# Designing a nanobody against a tautomerase family protein

The target is a tautomerase family protein, or possibly one domain of it.

Target sequence: MRLGSHAPDAAWESQSDESEEEKVMPVAEIHVHEGRYDEPRLAKLGEAIQGALEAVLEVPPEDYFRIVHILPSHGFTHTPSFLGLTYSEDFILLKLTFIAGRPKEVRLALLKELNVRIVAATGVSPDDLAVLLHELPGENISFGQGLAQRAHISGGT

Starting binder, a 122-residue nanobody: EVQLVESGGGLVQPGGSLRLSCAASGFTLSDYSISWVRQAPGKGLEWIGRINKKDDIIYNPSLESLVTISRDNSKNTLYLQMNSLRAEDTATYYCARHRRGNPSSIDGMDYWGQGTTVTVSS

This is the structural model for those sequences.
Amino acid sequence: MRLGSHAPDAAWESQSDESEEEKVMPVAEIHVHEGRYDEPRLAKLGEAIQGALEAVLEVPPEDYFRIVHILPSHGFTHTPSFLGLTYSEDFILLKLTFIAGRPKEVRLALLKELNVRIVAATGVSPDDLAVLLHELPGENISFGQGLAQRAHISGGT
Amino acid sequence: EVQLVESGGGLVQPGGSLRLSCAASGFTLSDYSISWVRQAPGKGLEWIGRINKKDDIIYNPSLESLVTISRDNSKNTLYLQMNSLRAEDTATYYCARHRRGNPSSIDGMDYWGQGTTVTVSS
Repeated sequence: MRLGSHAPDAAWESQSDESEEEKVMPVAEIHVHEGRYDEPRLAKLGEAIQGALEAVLEVPPEDYFRIVHILPSHGFTHTPSFLGLTYSEDFILLKLTFIAGRPKEVRLALLKELNVRIVAATGVSPDDLAVLLHELPGENISFGQGLAQRAHISGGT
Repeated sequence: EVQLVESGGGLVQPGGSLRLSCAASGFTLSDYSISWVRQAPGKGLEWIGRINKKDDIIYNPSLESLVTISRDNSKNTLYLQMNSLRAEDTATYYCARHRRGNPSSIDGMDYWGQGTTVTVSS
């Protein structure tokens, strides 16, 4: 039995009748320059990313997929500055892919939390973290067996 | 029965402060993620922030300097402290419980209070 009030008026997206648990399913791809991040520093970076995902998206601690791309200079080129930001050789490009459905404000909070935690953990400049958030509907992800295990989860729009 | 009841709204002058309450019954607040959300007249819903069962609090970055979320587990009550109120903060304020399996999505907020109205006007 559903109790309490319904959601406020039709400002929200169309109602889903799914009542089962949804998983966010984040996949992190980390791009760094060769020679700037040793194994302990990469571990701290990974822990900071996971901490932000747990705090903002409430990802379970046991749910993680992280890929570290350690790139030589010819494979990772960027401007030394952009939009008033200054980039060093500690520059990080982080791409996060997860199932859609988070409000804009939650996604903005994630960007801020990632920066705070990564700077605290690694000592990089706050300018040195660029983040791309990639949202997918649940039917666009297979974790194996050729099945979209989360196809019942609608994408955010 | 699961209920959330907001209170503490009213008329306040610009620059003033209010503390809103969200009293829960029929469930233990600290077992769930709970959000504050507001809706200004004629506007869509705006997410304010969330507290989870581990006491992590995450705010809408545009509101973080103006609001504070806290929870009193002995009273099963969530609070929203709002300071330095402006006319644009006029809205109906809701608390909403997230399903355990969907603590960060819009569709996961399936139990809402009735709302409490805050009017910021001289």

The target's site combines helical residues, including A55–L57, E105 and V106, with loop residues, including E58, G101–P103 and the acidic stretch D17–E22. Numbering runs sequentially along each chain, not by an antibody scheme.

At the start, binder S33, R50, N52 and P103 surround target E58, while the framework rests against the target helix spanning E105–K112. Each step mutates the baseline, meaning the best design so far. All structures and binding changes here are computed, not measured.

1. Q: After N102R and P103I in CDR3, is the binder predicted to bind more or less avidly?
A: Less avidly, so the baseline stays. Binder N102 originally rests against target E22, and binder P103 against target E58. The variant cannot be placed reliably. Losing proline may loosen the loop, but neither mutation is tested alone.

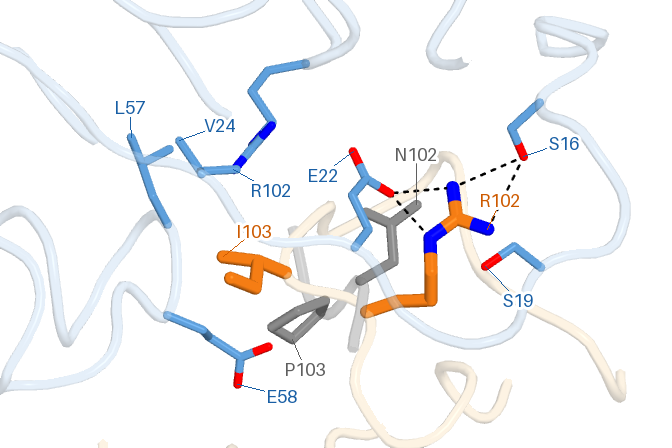
N102R and P103I, with old side chains in gray and new ones in orange, near target E22, E58 and R102 in blue. In every panel, a dashed line is a polar contact in that particular model; the text goes by what most predictions agree on, which may be fewer bonds.

2. Q: How do R99L, G101Y and Y111V in CDR3 affect the modelled bound state?
A: They destabilise it and are dropped. The original residues only graze the target: R99 at target E18 and E22, G101 at target E21–K23, and Y111 at target R2. No convincing pose emerges, and such light contacts do not explain why.

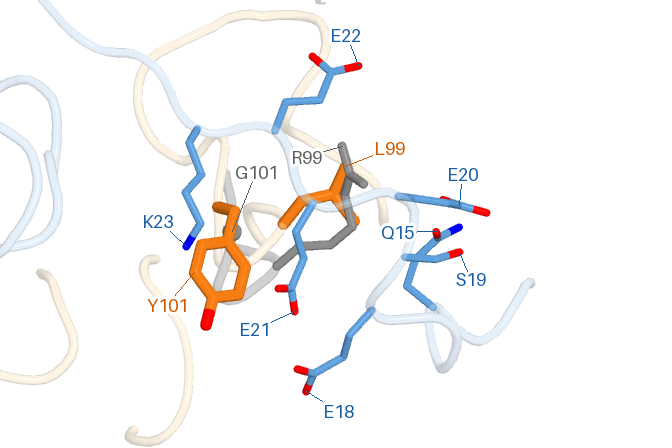
G101Y and R99L beside target Q15 and E18–K23.

3. Q: For predicted binding, is I106F in CDR3 an improvement or a regression?
A: An improvement, and it becomes the baseline. Both side chains lie against target P103, though the pose shifts. Aromatic rings often stack well on proline, which may explain why phenylalanine does better with the same partner.

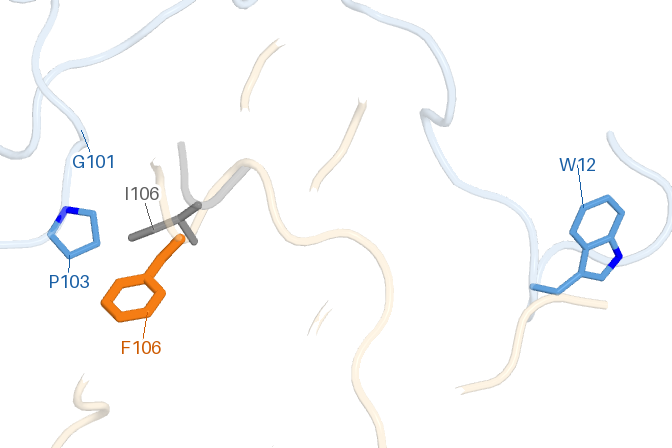
I106F with target W12, G101 and P103.

4. Q: Should I prioritize S33T in CDR1 when choosing binders to make?
A: No, predicted binding falls, so serine stays. Binder S33 hydrogen-bonds to target E58. Threonine also has a hydroxyl, yet the variant finds no dependable pose, suggesting there is little room for its extra methyl group.

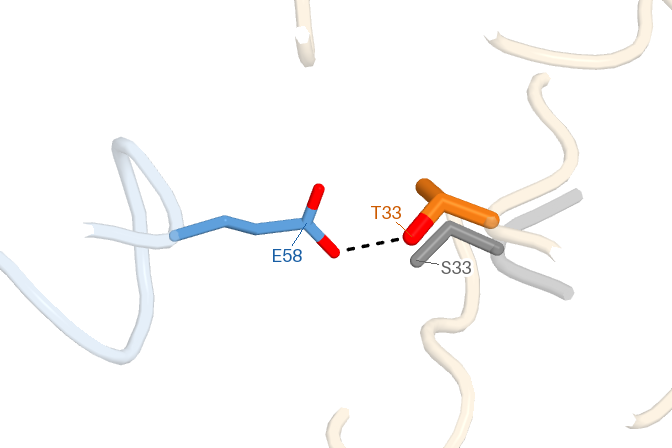
S33T beside target E58.

5. Q: Is R50G in CDR2, with D110I in CDR3, expected to enhance or reduce affinity?
A: It is expected to reduce it sharply, and the pair is discarded. Binder R50 forms a salt bridge with target E58 and hydrogen-bonds to the backbone of target A55 and V56, whereas binder D110 has no steady contact. The variant's placement is uncertain. Glycine cannot supply arginine's charge or reach, making R50G the likelier cause.

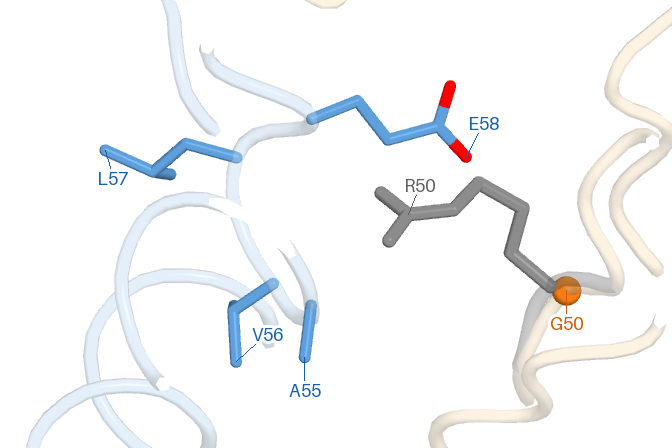
R50G, overlaid on the earlier pose, with target A55–E58.

6. Q: After S33D in CDR1 and N52S in CDR2, is modelled binding more or less avid?
A: Far less avid, so neither is kept. Binder S33 and N52 both meet target E58, and the variant has no clear pose. Aspartate would put one negative charge beside another, while the shorter serine may give up packing.

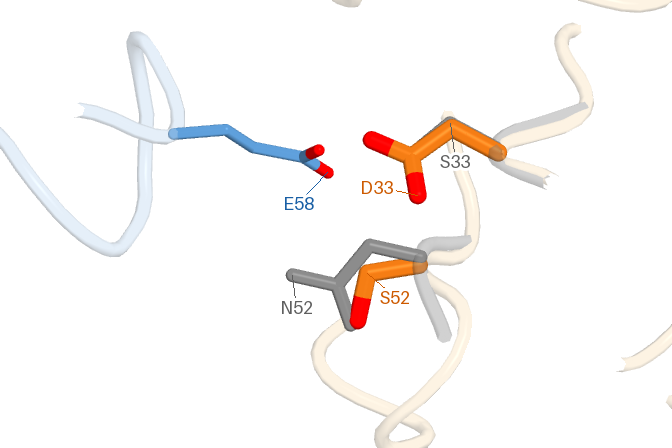
S33D and N52S, overlaid on the earlier pose, around target E58.

7. Q: What do R99L and S104T in CDR3 do to the computed bound state?
A: They stabilise it, and both join the baseline. Binder position 99 trades a hydrogen bond to the target Q15 backbone for packing against target S16. Binder T104 keeps serine's contact with target R102 and adds target L57 and E58, plausibly through its extra bulk. As the pose shifts, binder Y32 gains a hydrogen bond to target D17 and binder F106 bonds backbone to backbone with target G101, while binder R50 loses its bond to target A55. Either mutation could be responsible.

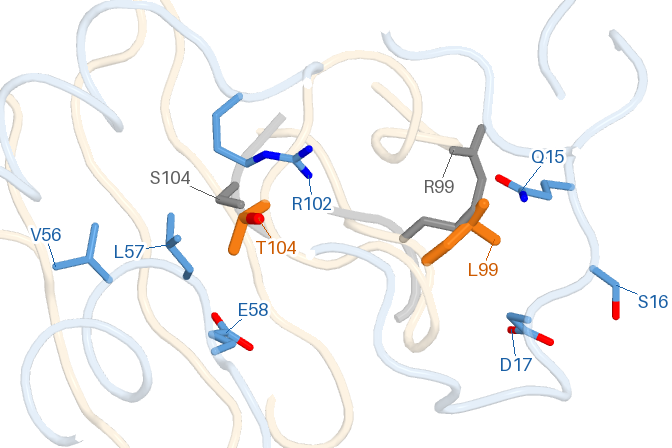
S104T and R99L with target Q15, S16, L57, E58 and R102.

8. Q: Is the variant with G101D and M109I in CDR3 a predicted improvement or regression?
A: A large regression, so the baseline stands. Binder G101 shares a backbone hydrogen bond with target S19, whereas D101 sits against target E20, probably an awkward meeting of acids. Binder position 109 loses a faint contact with target R2. The pose shifts, costing the new Y32 and F106 bonds and binder W47's packing against target P103.

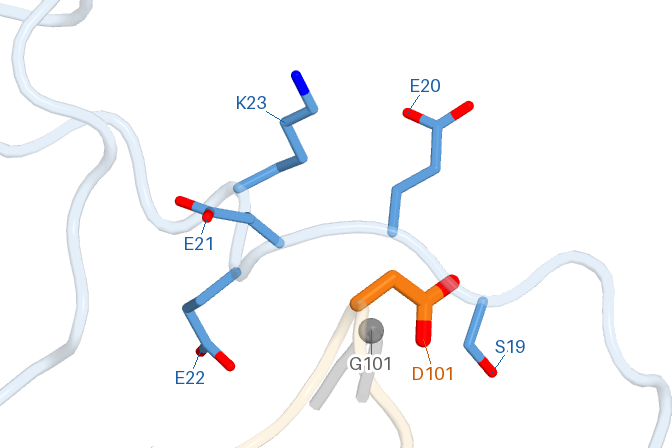
G101D beside target S19–K23.

9. Q: Should I prioritize T104D, S105Q and Y111S in CDR3?
A: No, computed binding falls steeply, and they are set aside. Binder T104 nestles among target L57, E58 and R102, binder S105 touches target G101, and binder Y111 has no lasting contact. No reliable pose results. Repulsion between D104 and target E58 is one possible cause.

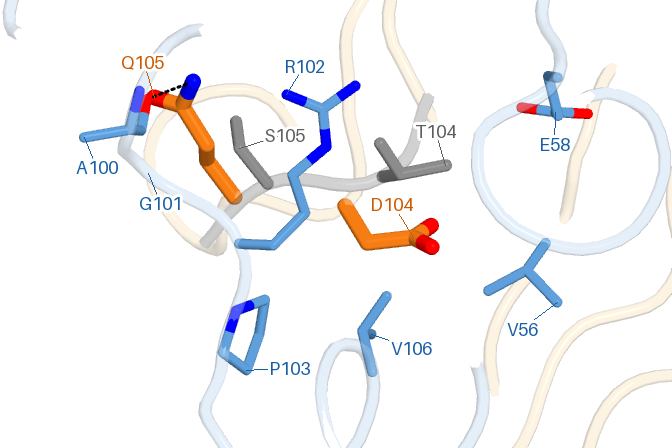
T104D and S105Q near target E58 and G101–P103.

10. Q: Are K53Y in CDR2, plus G101Y and S105Y in CDR3, expected to enhance or reduce affinity?
A: They are expected to reduce it greatly, and none is kept. Binder K53 has no steady partner, but binder G101 and S105 lie close against target S19 and G101, respectively. The variant cannot be positioned with confidence, perhaps because tyrosines crowd these spots.

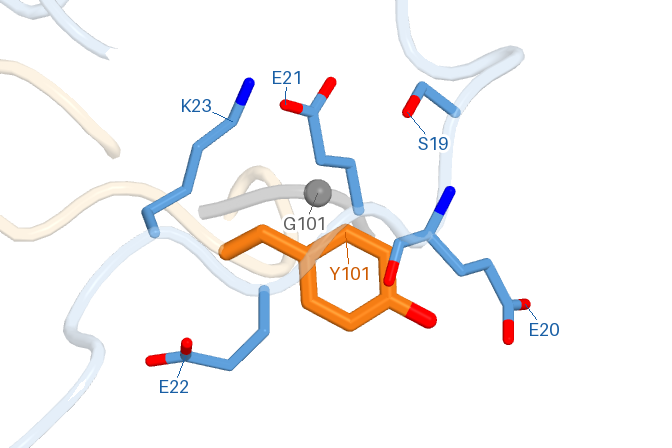
G101Y, overlaid on the earlier pose, with target S19–K23.

11. Q: After R100K and G108S in CDR3, is predicted binding more or less avid?
A: Much less avid, leaving the baseline unchanged. Binder R100 hydrogen-bonds to the target D17 backbone, while lysine only brushes target S19 and E20. Position 108 has no steady contact either way. In the shifted pose, binder R50 regains its bond to target A55, but Y32 loses target D17 and T104 loses target E58. Positive charge alone may not replace arginine's hydrogen-bonding geometry, or the loop may need its glycine.

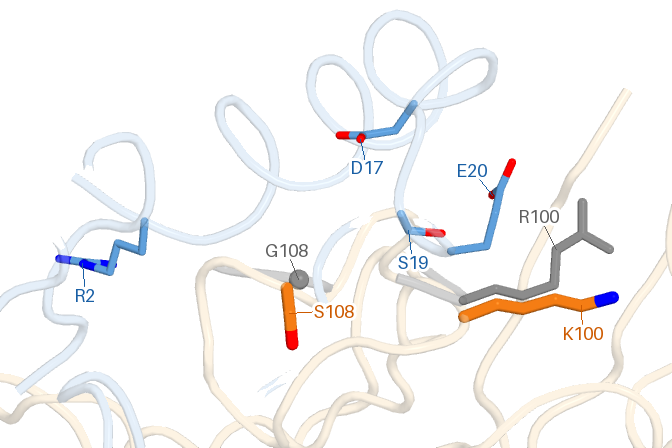
R100K and G108S with target R2, D17, S19 and E20.

12. Q: How do S33P in CDR1, with S105G and G108Y in CDR3, affect the modelled bound state?
A: They strongly destabilise it and are dropped. No trustworthy pose appears. Proline lacks the hydroxyl that binder S33 offers target E58, and S105G may weaken packing against target G101. Binder G108 has no regular contact, though tyrosine could distort the loop.

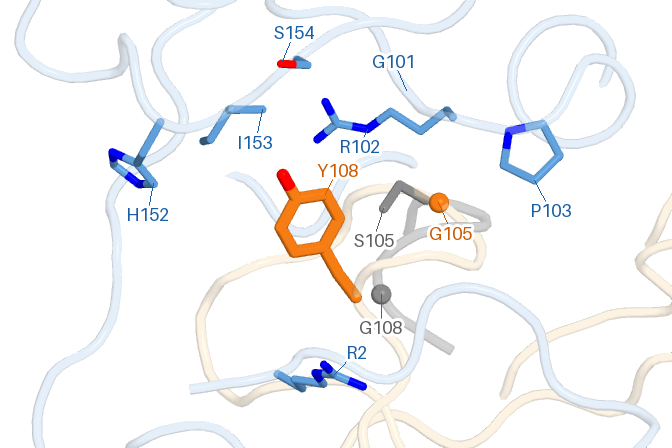
S105G and G108Y near target R2, G101–P103 and S154.

13. Q: Are Y32T and S33G in CDR1, with D107G in CDR3, a predicted improvement or regression?
A: A regression, so the baseline holds. Each mutation removes a hydrogen bond: Y32 to target D17, S33 to target E58, and D107 to target S154. The pose also moves, parting binder T104 from target E58 and breaking binder F106's backbone bond. The cost may be shared among these losses.

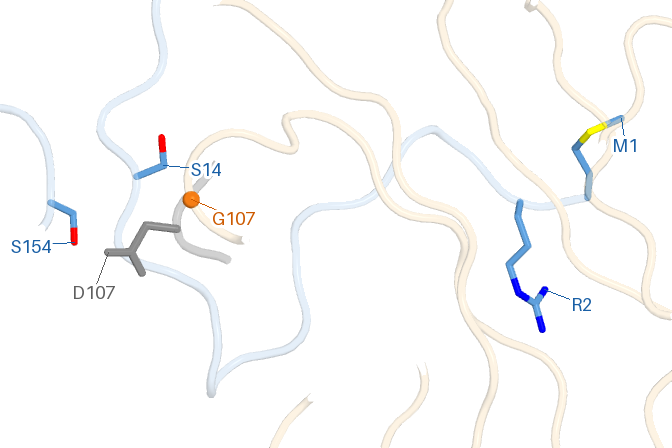
D107G with target M1, R2, S14 and S154.

14. Q: Should I prioritize L99R, N102D and D107K in CDR3?
A: Yes, predicted binding rises, and this becomes the baseline. Binder position 102 swaps packing against target K23 for a salt bridge with target R102. The restored R99 gives up target S16 and just grazes target S19, while K107 keeps only a glancing contact with target S154. The salt bridge is the most plausible gain, although no variant isolates it.

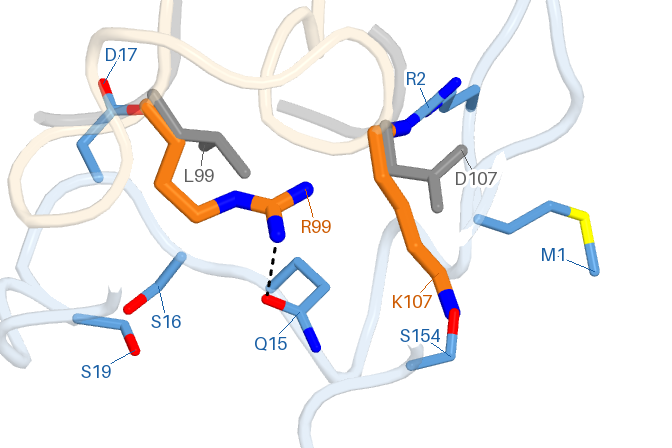
L99R and D107K near target S16, S19 and S154.

15. Q: Are R99D, G101D and F106L in CDR3 expected to enhance or reduce affinity?
A: They are expected to reduce it substantially, and are discarded. Binder D101 lands near the like-charged target E21, D99 has no steady contact, and R50 loses packing against target E58. Binder L106 retains phenylalanine's contacts and adds target W12. As in step 8, repulsion from the acidic loop is a reasonable suspect.

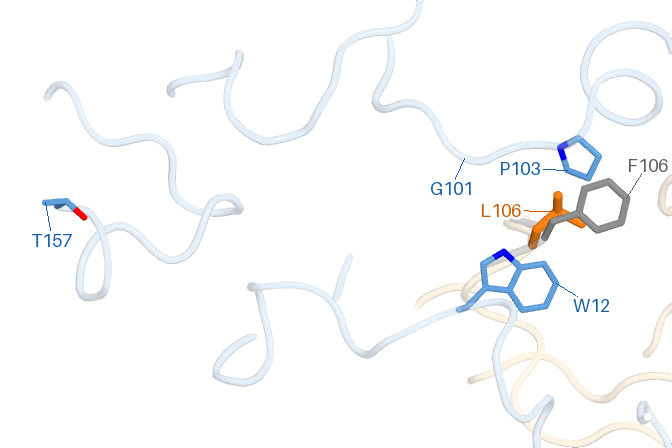
F106L with target W12, G101, P103 and T157.

The best design comes from step 14. It carries N102D, S104T, I106F and D107K, and is predicted to bind far better than the start, with moderate confidence in the modelled interface.

Final sequence: EVQLVESGGGLVQPGGSLRLSCAASGFTLSDYSISWVRQAPGKGLEWIGRINKKDDIIYNPSLESLVTISRDNSKNTLYLQMNSLRAEDTATYYCARHRRGDPTSFKGMDYWGQGTTVTVSS

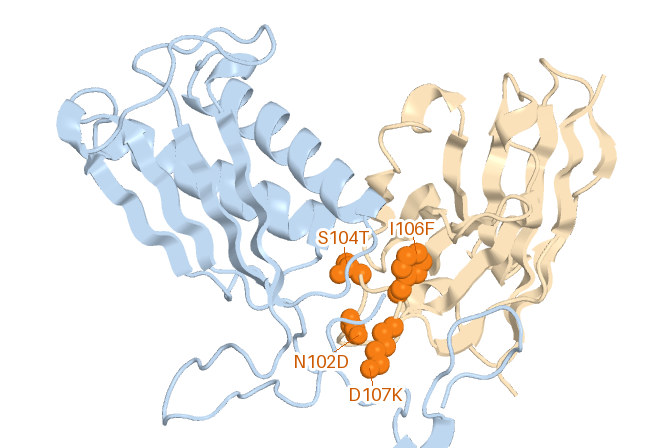
The final complex, with the target in pale blue, the binder in pale orange and side chains changed from the start as orange spheres.

For this target, the predictions favor surrounding target E58 with a small hydroxyl at binder position 33, arginine at 50 and asparagine at 52. Near target G101–P103, they favor an aromatic ring at binder position 106, the only gain isolated by a single mutation. Threonine at 104 and an acid at 102 also appear to suit this patch, as does binder R100 facing the acidic loop.

The framework supplies further contacts that no step tests: binder W47, I58 and P61 pack against the target's helices, and binder E64 pairs with target K112. The predictions disfavor replacing binder S33 and, on the evidence of combined mutations, removing R50, placing acids at 101 or 104, and putting bulky residues at 101, 105 or 108.